Mutations in a minibinder against a halobacterial output domain

The binder covers a target surface where a helical region lies beside an exposed β-strand edge, with hydrophobic side chains between them and acidic ones at the rim. The target is a halobacterial output domain-containing protein from Natrialbaceae, possibly a single domain of it. All structures and effects described here are predictions from a structural model, plausible but not checked by experiment.

Target sequence: MTTGLVEHNQSTPVIAVIEAVAGATDSDPLNLPPLYESVDPDALNTLFNGSETGTQVAFEYAGLEVVVQGEEVEVEPLQGEL

Starting binder, 82 residues: SPPLLPNQIRFRLRAPGVRIWLTPPAGDPRALRRARRFMKRNRRRLGPGAVLEVEALAPEYRPQARLLLRAILAEGDDEEDQ

The predicted pose of the binder on its target:
């Protein structure tokens, strides 16, 4: 069970993604690849802005599959599949 | 990527080094509109070589999936309607 959680109202989806990936890789967030090379960060924050949604978004980042749904961020090993 | 439910639509966007997919909740027109906008923004940043797909499991939702694909590819048309 690989789970990173967005636990604060002041956190954005982008911050939650970076924290989850840094934790999963035991890395300093400053050493992670730029998120914008994998997904539009502003679009990601806007997708979930102001309301809880059942929308699930996933993308490849930092060698992992990152899944964002609701207030949760999960990171998983790449499956090699679409 | 999680399995699709019969009434769900999935957007996929791929380019070198980029894999994104997004599944809005079934029967939620606002979530679908946000999903479309999200995919438009991400596709725009990747340029013309990016491959966008819209997938529907149930045959009755495939015409809607094709219309959504066309709407995203017709960048700007829906946003300029006065």
């Amino acid at each position: 069970m690989t789970t990173g959680l967005v636990e604060h109202n002041q956190s954005t989806p982008v911050i939650a993604v970076i924290e989850a990936v840094a934790g999963a890789t035991d890395s300093d967030p400053l050493n992670l690849p730029p998120l914008y090379e994998s997904v539009d960060p502003d679009a990601l924050n806007t997708l979930f802005n102001g309301s809880e949604t059942g929308t699930q978004v996933a993308f490849e980042y930092a060698g992992l599959e990152v899944v964002v749904q609701g207030e949760e961020v999960e990171v998983e090993p790449l499956q090699g599949e679409l | 990527s999680p399995p699709l439910l019969p009434n769900q639509i999935r957007f996929r966007l791929r380019a070198p080094g980029v894999r994104i997919w997004l599944t809005p909740p079934a029967g939620d027109p606002r979530a679908l509109r946000r999903a479309r906008r999200f995919m438009k923004r991400n596709r725009r940043r990747l340029g013309p070589g990016a491959v966008l797909e819209v997938e529907a499991l149930a045959p009755e939702y495939r015409p809607q999936a094709r219309l959504l694909l066309r709407a995203i590819l017709a960048e700007g048309d829906d946003e300029e309607d006065q």

The binder's second strand pairs with the target's strand edge, its R19, W21 and T23 forming backbone hydrogen bonds with target E60, A58 and Q56. Its first helix lies across the target's helical region. Every mutation is in the binder, and each mutant is built on and compared with the incumbent, the best design up to that point.

L22→R changes a second-strand leucine that rests against target L47, T55 and V57. On this prediction, the mutation would make binding far weaker. No reliable complex emerges, probably because a long, charged side chain is costly to bury in this largely nonpolar site.

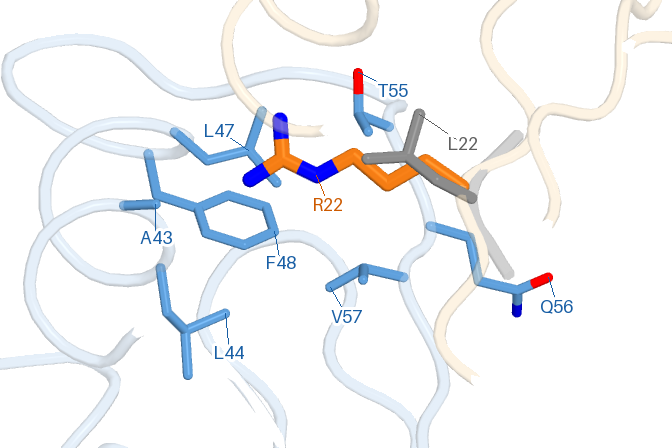
L22→R laid onto the incumbent's pose, with the old side chain gray, the new one orange, and target residues including L47, T55 and V57 blue. Here and below, any dashes link polar atoms that lie close in one sampled model; some don't hold up in repeat predictions, and the text doesn't count them.

A31→N replaces a first-helix alanine that only grazes target T55. As modeled, it appears to enhance binding, and the mutant becomes the incumbent. N31 still only grazes that threonine, while binder W21 gains contact with target L82 and binder L22 loses target L47. These shifts do not clearly explain the gain.

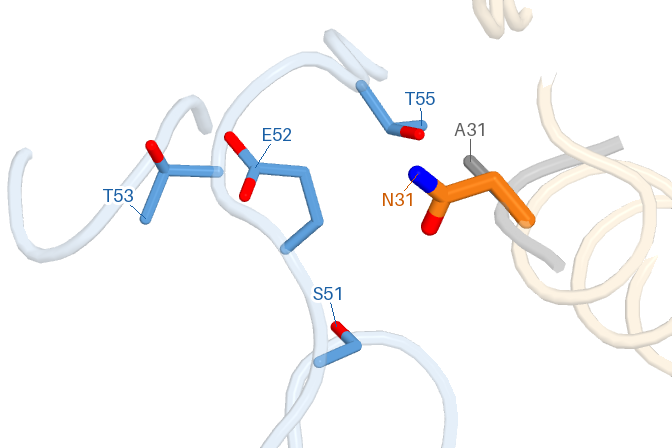
A31→N with target S51, E52, T53 and T55.

L69→A shortens a second-helix leucine that has no persistent contact with the target. It is expected to lower affinity and is not kept. The alanine makes no such contact either, so the cost may lie in the binder's own packing.

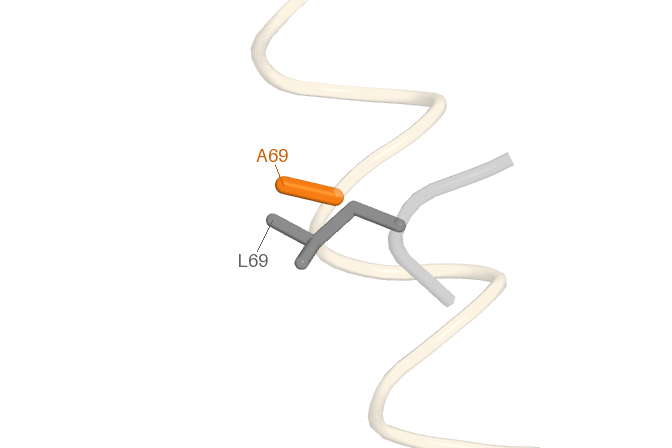
L69→A, with no target residue near enough to draw.

L22→G+R45→V removes the leucine lying against target T55 and V57 and a first-helix arginine that hydrogen-bonds to the backbone of target Y36. Introducing the pair sharply lowers predicted affinity, leaving no dependable binding mode. Glycine offers no side chain to bury and tends to destabilize strands, while valine's side chain cannot hydrogen-bond. Either change could be responsible.

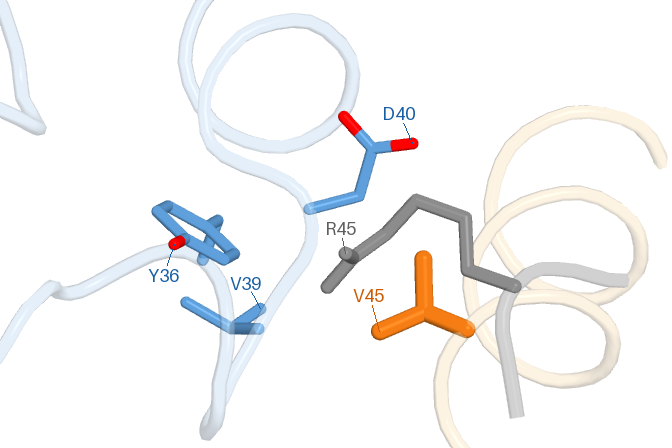
R45→V with target Y36, V39 and D40.

R34→Y+N42→P alters first-helix residues that hydrogen-bond to the backbone of target N49 and D40, respectively. On this prediction, binding would be much weaker, and the binder cannot be placed with confidence. Proline may distort the helix as well as forfeit a hydrogen bond, but its effect cannot be separated from the tyrosine's.

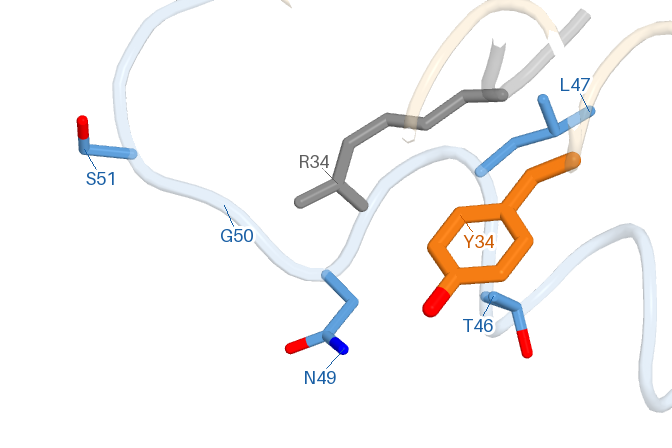
R34→Y with target T46, L47, N49, G50 and S51.

I20→V trims a second-strand isoleucine that sits against target V39 and F59. The modeled change appears to impair binding. The valine still meets target F59 but no longer reaches target V39, suggesting that isoleucine's extra carbon helps fill this hydrophobic space.

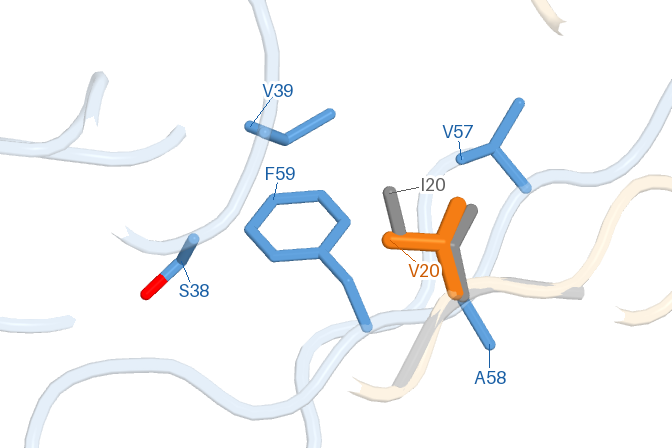
I20→V with target residues including V39 and F59.

P2→N, in the binder's N-terminal loop, replaces a proline that brushes target Q56. The mutation is expected to reduce affinity. N2 has no lasting target contact, and binder W21 loses its contacts with target Q56 and L82. The rigid proline may help position its surroundings.

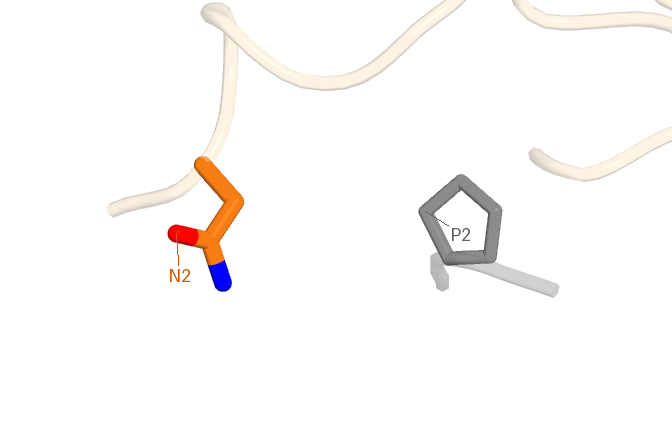
P2→N, with the old binder laid onto the new pose and no target residue near enough to draw.

Q64→N shortens a second-helix glutamine that does not steadily engage the target. Introducing it greatly lowers predicted affinity. The asparagine does not engage the target either, and the contacts leave the loss unexplained.

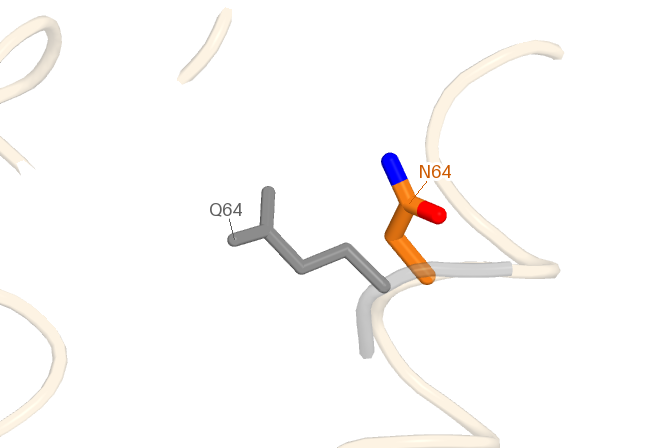
Q64→N, with no target residue within drawing range.

R45→K exchanges the arginine bonded to the backbone of target Y36 for another basic residue. On this prediction, binding would be about the same, so the incumbent stays. Lysine keeps the hydrogen bond and also lies against target D40, suggesting that either long, positively charged donor suits this acidic rim.

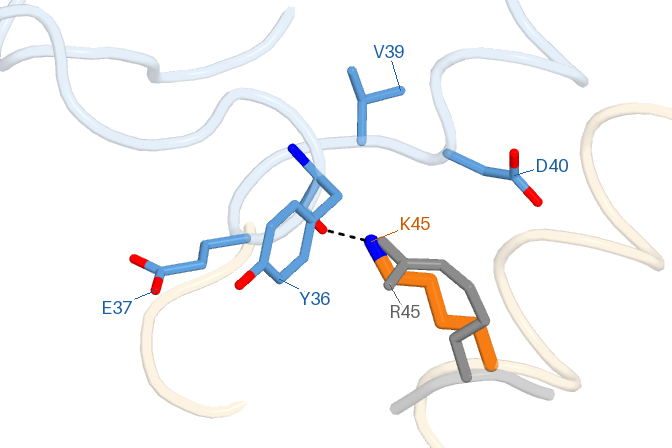
R45→K with target Y36, E37, V39 and D40.

R19→Y+R41→E replaces two salt-bridging arginines: R19 pairs with target E60, and first-helix R41 pairs with target D40 while touching target A43. Modeled together, the mutations appear to impair binding. Y19 keeps the backbone bond and packing with target E60, and E41 still touches target A43, but the salt bridges are gone. Lost attraction and a new negative charge near target D40 are plausible causes, though neither mutation is isolated.

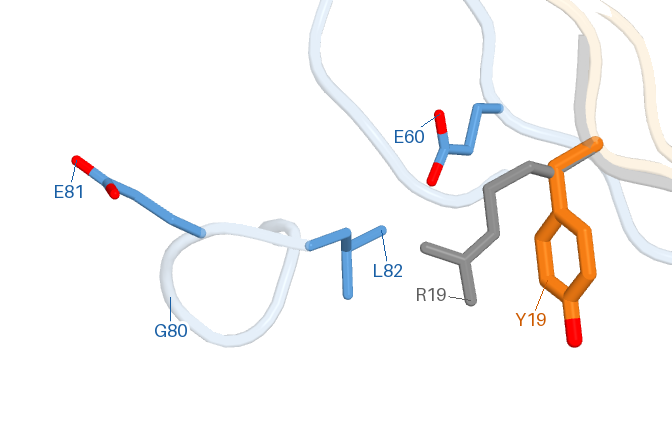
R19→Y with target E60, G80, E81 and L82.

F38→L changes a first-helix phenylalanine seated among target V39, A43, L44, L47 and V57. It is expected to lower affinity severely, and no credible bound arrangement remains. Leucine is also hydrophobic, so the pocket probably needs the ring's greater size or flat shape.

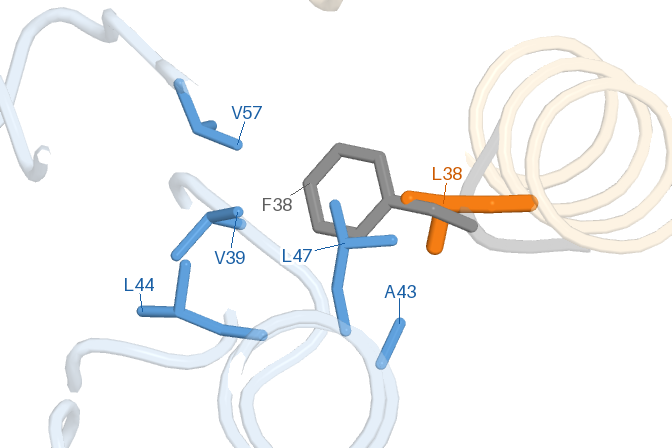
F38→L with target V39, A43, L44, L47 and V57.

R12→M replaces a first-strand arginine in marginal contact with target E81 and L82. Introducing it roughly preserves predicted affinity, and the incumbent is retained. Methionine only skims target L82, while binder W21 loses target Q56 and binder L22 loses target T55. The charge at this peripheral position seems to matter little.

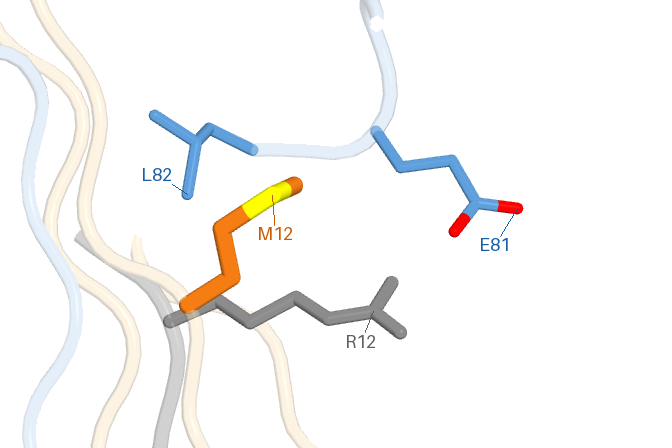
R12→M with target E81 and L82.

P24→A changes a second-strand proline that lightly touches target T55. On this prediction, it would make binding stronger, and it joins A31→N in the incumbent. Alanine lightly touches target G54 and T55, and binder W21 loses target Q56. With so little new contact, the benefit may come from the backbone, since alanine restores an amide hydrogen and fits a regular strand more readily than proline.

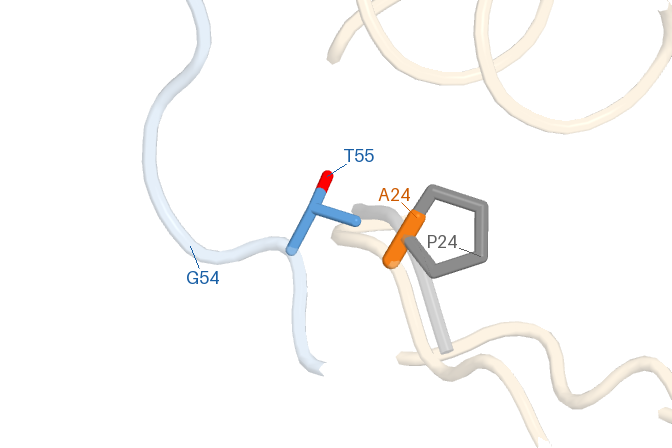
P24→A with target G54 and T55.

L22→R+R34→K alters the leucine that now contacts target L47, T55 and V57, and the arginine that now hydrogen-bonds to target S51. In the model, the pair appears to impair binding greatly, with no trustworthy placement of the binder. L22→R alone behaves likewise in the starting design, so a buried charge is probably explanation enough, and the lysine's effect is unknown.

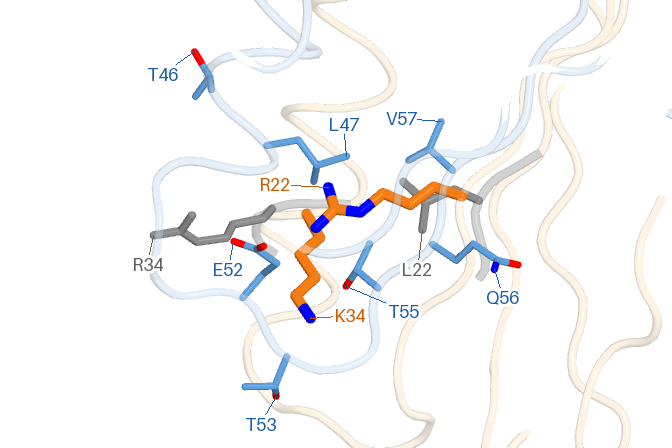
L22→R+R34→K laid onto the incumbent's pose, with target residues including L47, T55 and V57.

R19→L+F38→Q replaces the arginine paired with target E60 and the ring enclosed by target V39, A43, L44, L47 and V57. The combination is expected to lower affinity steeply, and the bound geometry becomes uncertain. A polar amide in the hydrophobic pocket is the likelier cause, given the sensitivity seen with F38→L, although R19→L may contribute.

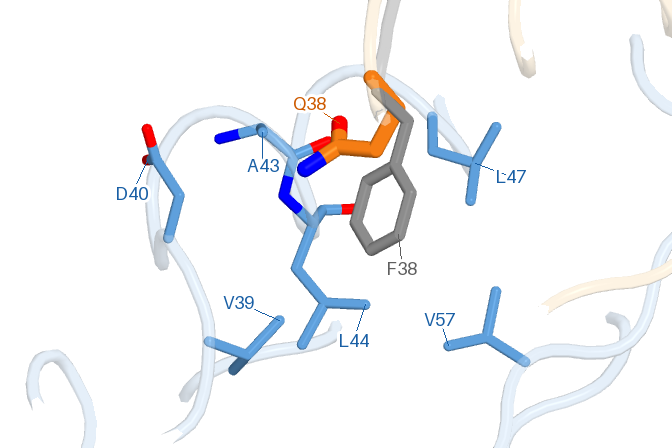
F38→Q laid onto the incumbent's pose, with target residues including V39, L44, L47 and V57.

Q64→N is now made in the incumbent carrying P24→A, where the glutamine again lacks a stable target contact. Introducing it keeps predicted affinity about level, and it is not adopted. N64 gains no stable contact, and binder W21 loses target L82. The contrast with the earlier large loss may reflect the changed background or variability in the prediction.

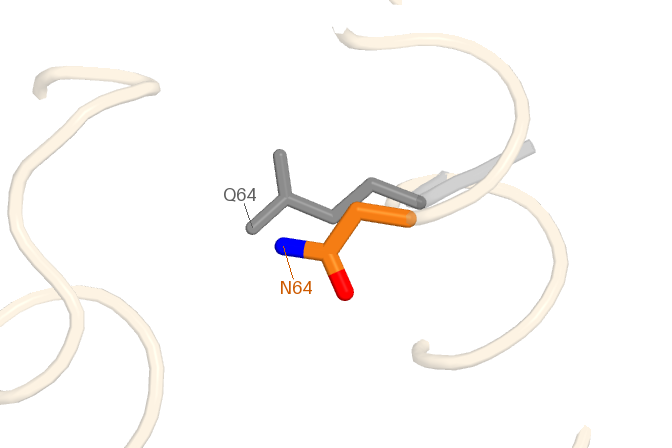
Q64→N, with no target residue close enough to show.

W21→V+G27→P changes the tryptophan that pairs through its backbone with target A58 and leans on target L82, along with a loop glycine that has no regular target contact. On this prediction, binding would be stronger, and both mutations enter the incumbent. V21 keeps the backbone bond but gives up target L82, and P27 adds no contact. Valine favors strands and proline stiffens loops, so either may help hold the binder in its bound shape.

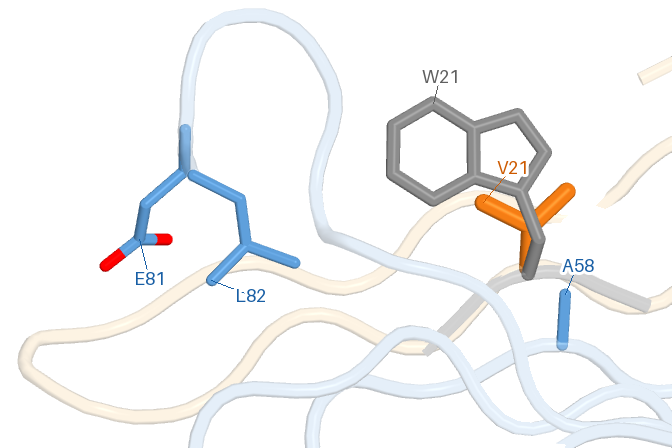
W21→V with target A58, E81 and L82.

R19→N+V21→L replaces the arginine that makes a backbone bond and a salt bridge with target E60, and the valine paired with target A58. The modeled pair appears to leave binding essentially unaffected and is not carried forward. Backbone pairing persists, N19 trades the salt bridge for a hydrogen bond to target E60, and both new side chains meet target L82. Elsewhere, binder R12 bonds to the backbone of target L82, binder R14 forms a salt bridge with target E81, and binder R34 bonds to target S51. These additions may offset the lost salt bridge, or may simply count for little.

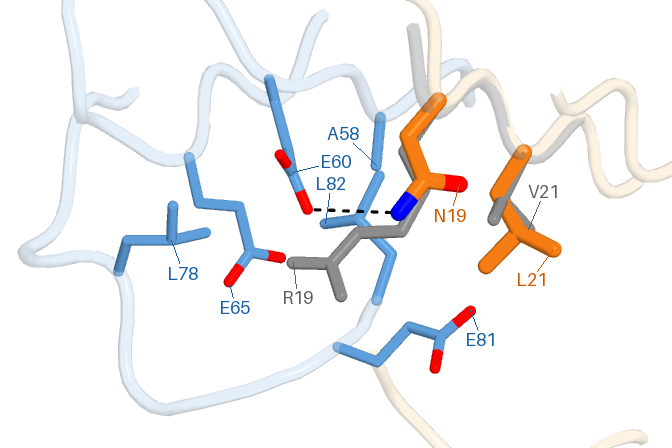
R19→N+V21→L with target residues including A58, E60, E81 and L82.

The best design overall carries W21→V+P24→A+G27→P+A31→N. It is predicted to bind far better than the starting binder, through a confidently modeled interface in which binder N31 now hydrogen-bonds to target T53.

Final sequence: SPPLLPNQIRFRLRAPGVRIVLTAPAPDPRNLRRARRFMKRNRRRLGPGAVLEVEALAPEYRPQARLLLRAILAEGDDEEDQ

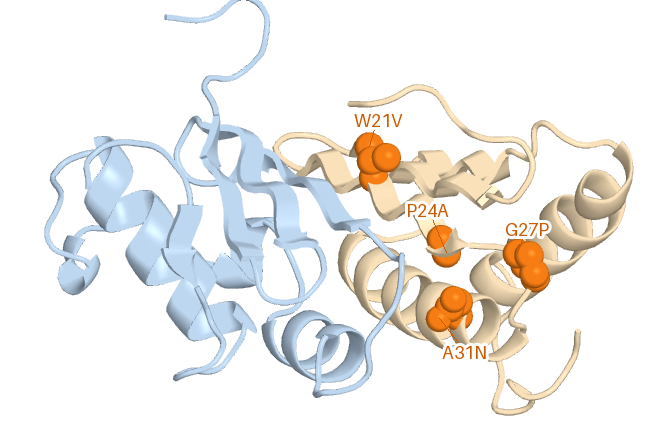
The whole final complex, with the target pale blue, the binder pale orange, and side chains that differ from the start as orange spheres.

Against this target, the predictions favor a binder that pairs with the exposed strand and fills the hydrophobic surface beside it. Binder positions 19, 21 and 23 supply backbone bonds to target E60, A58 and Q56, and that pairing survives several side-chain changes at 19 and 21. The nonpolar contacts are more demanding. The preferred residues are phenylalanine at 38 for the pocket of target V39, A43, L44, L47 and V57, leucine at 22 against target T55 and V57, and isoleucine at 20 to reach target V39. At the acidic rim, arginine or lysine serves at binder position 45. Arginines at 19 and 41 and asparagine at 42 also appear suitable, though they are changed only in double mutants.

The predicted gains come from outside the hydrophobic center, with asparagine at 31, alanine at 24, and valine at 21 together with proline at 27. The predictions argue against smaller side chains at 20 or 38, a charge at 22, and the loss of binder P2 or L69 despite their scant target contact. Less directly, they also disfavor a polar residue at 38, an acidic residue facing target D40, and a proline at 42 in the interface helix.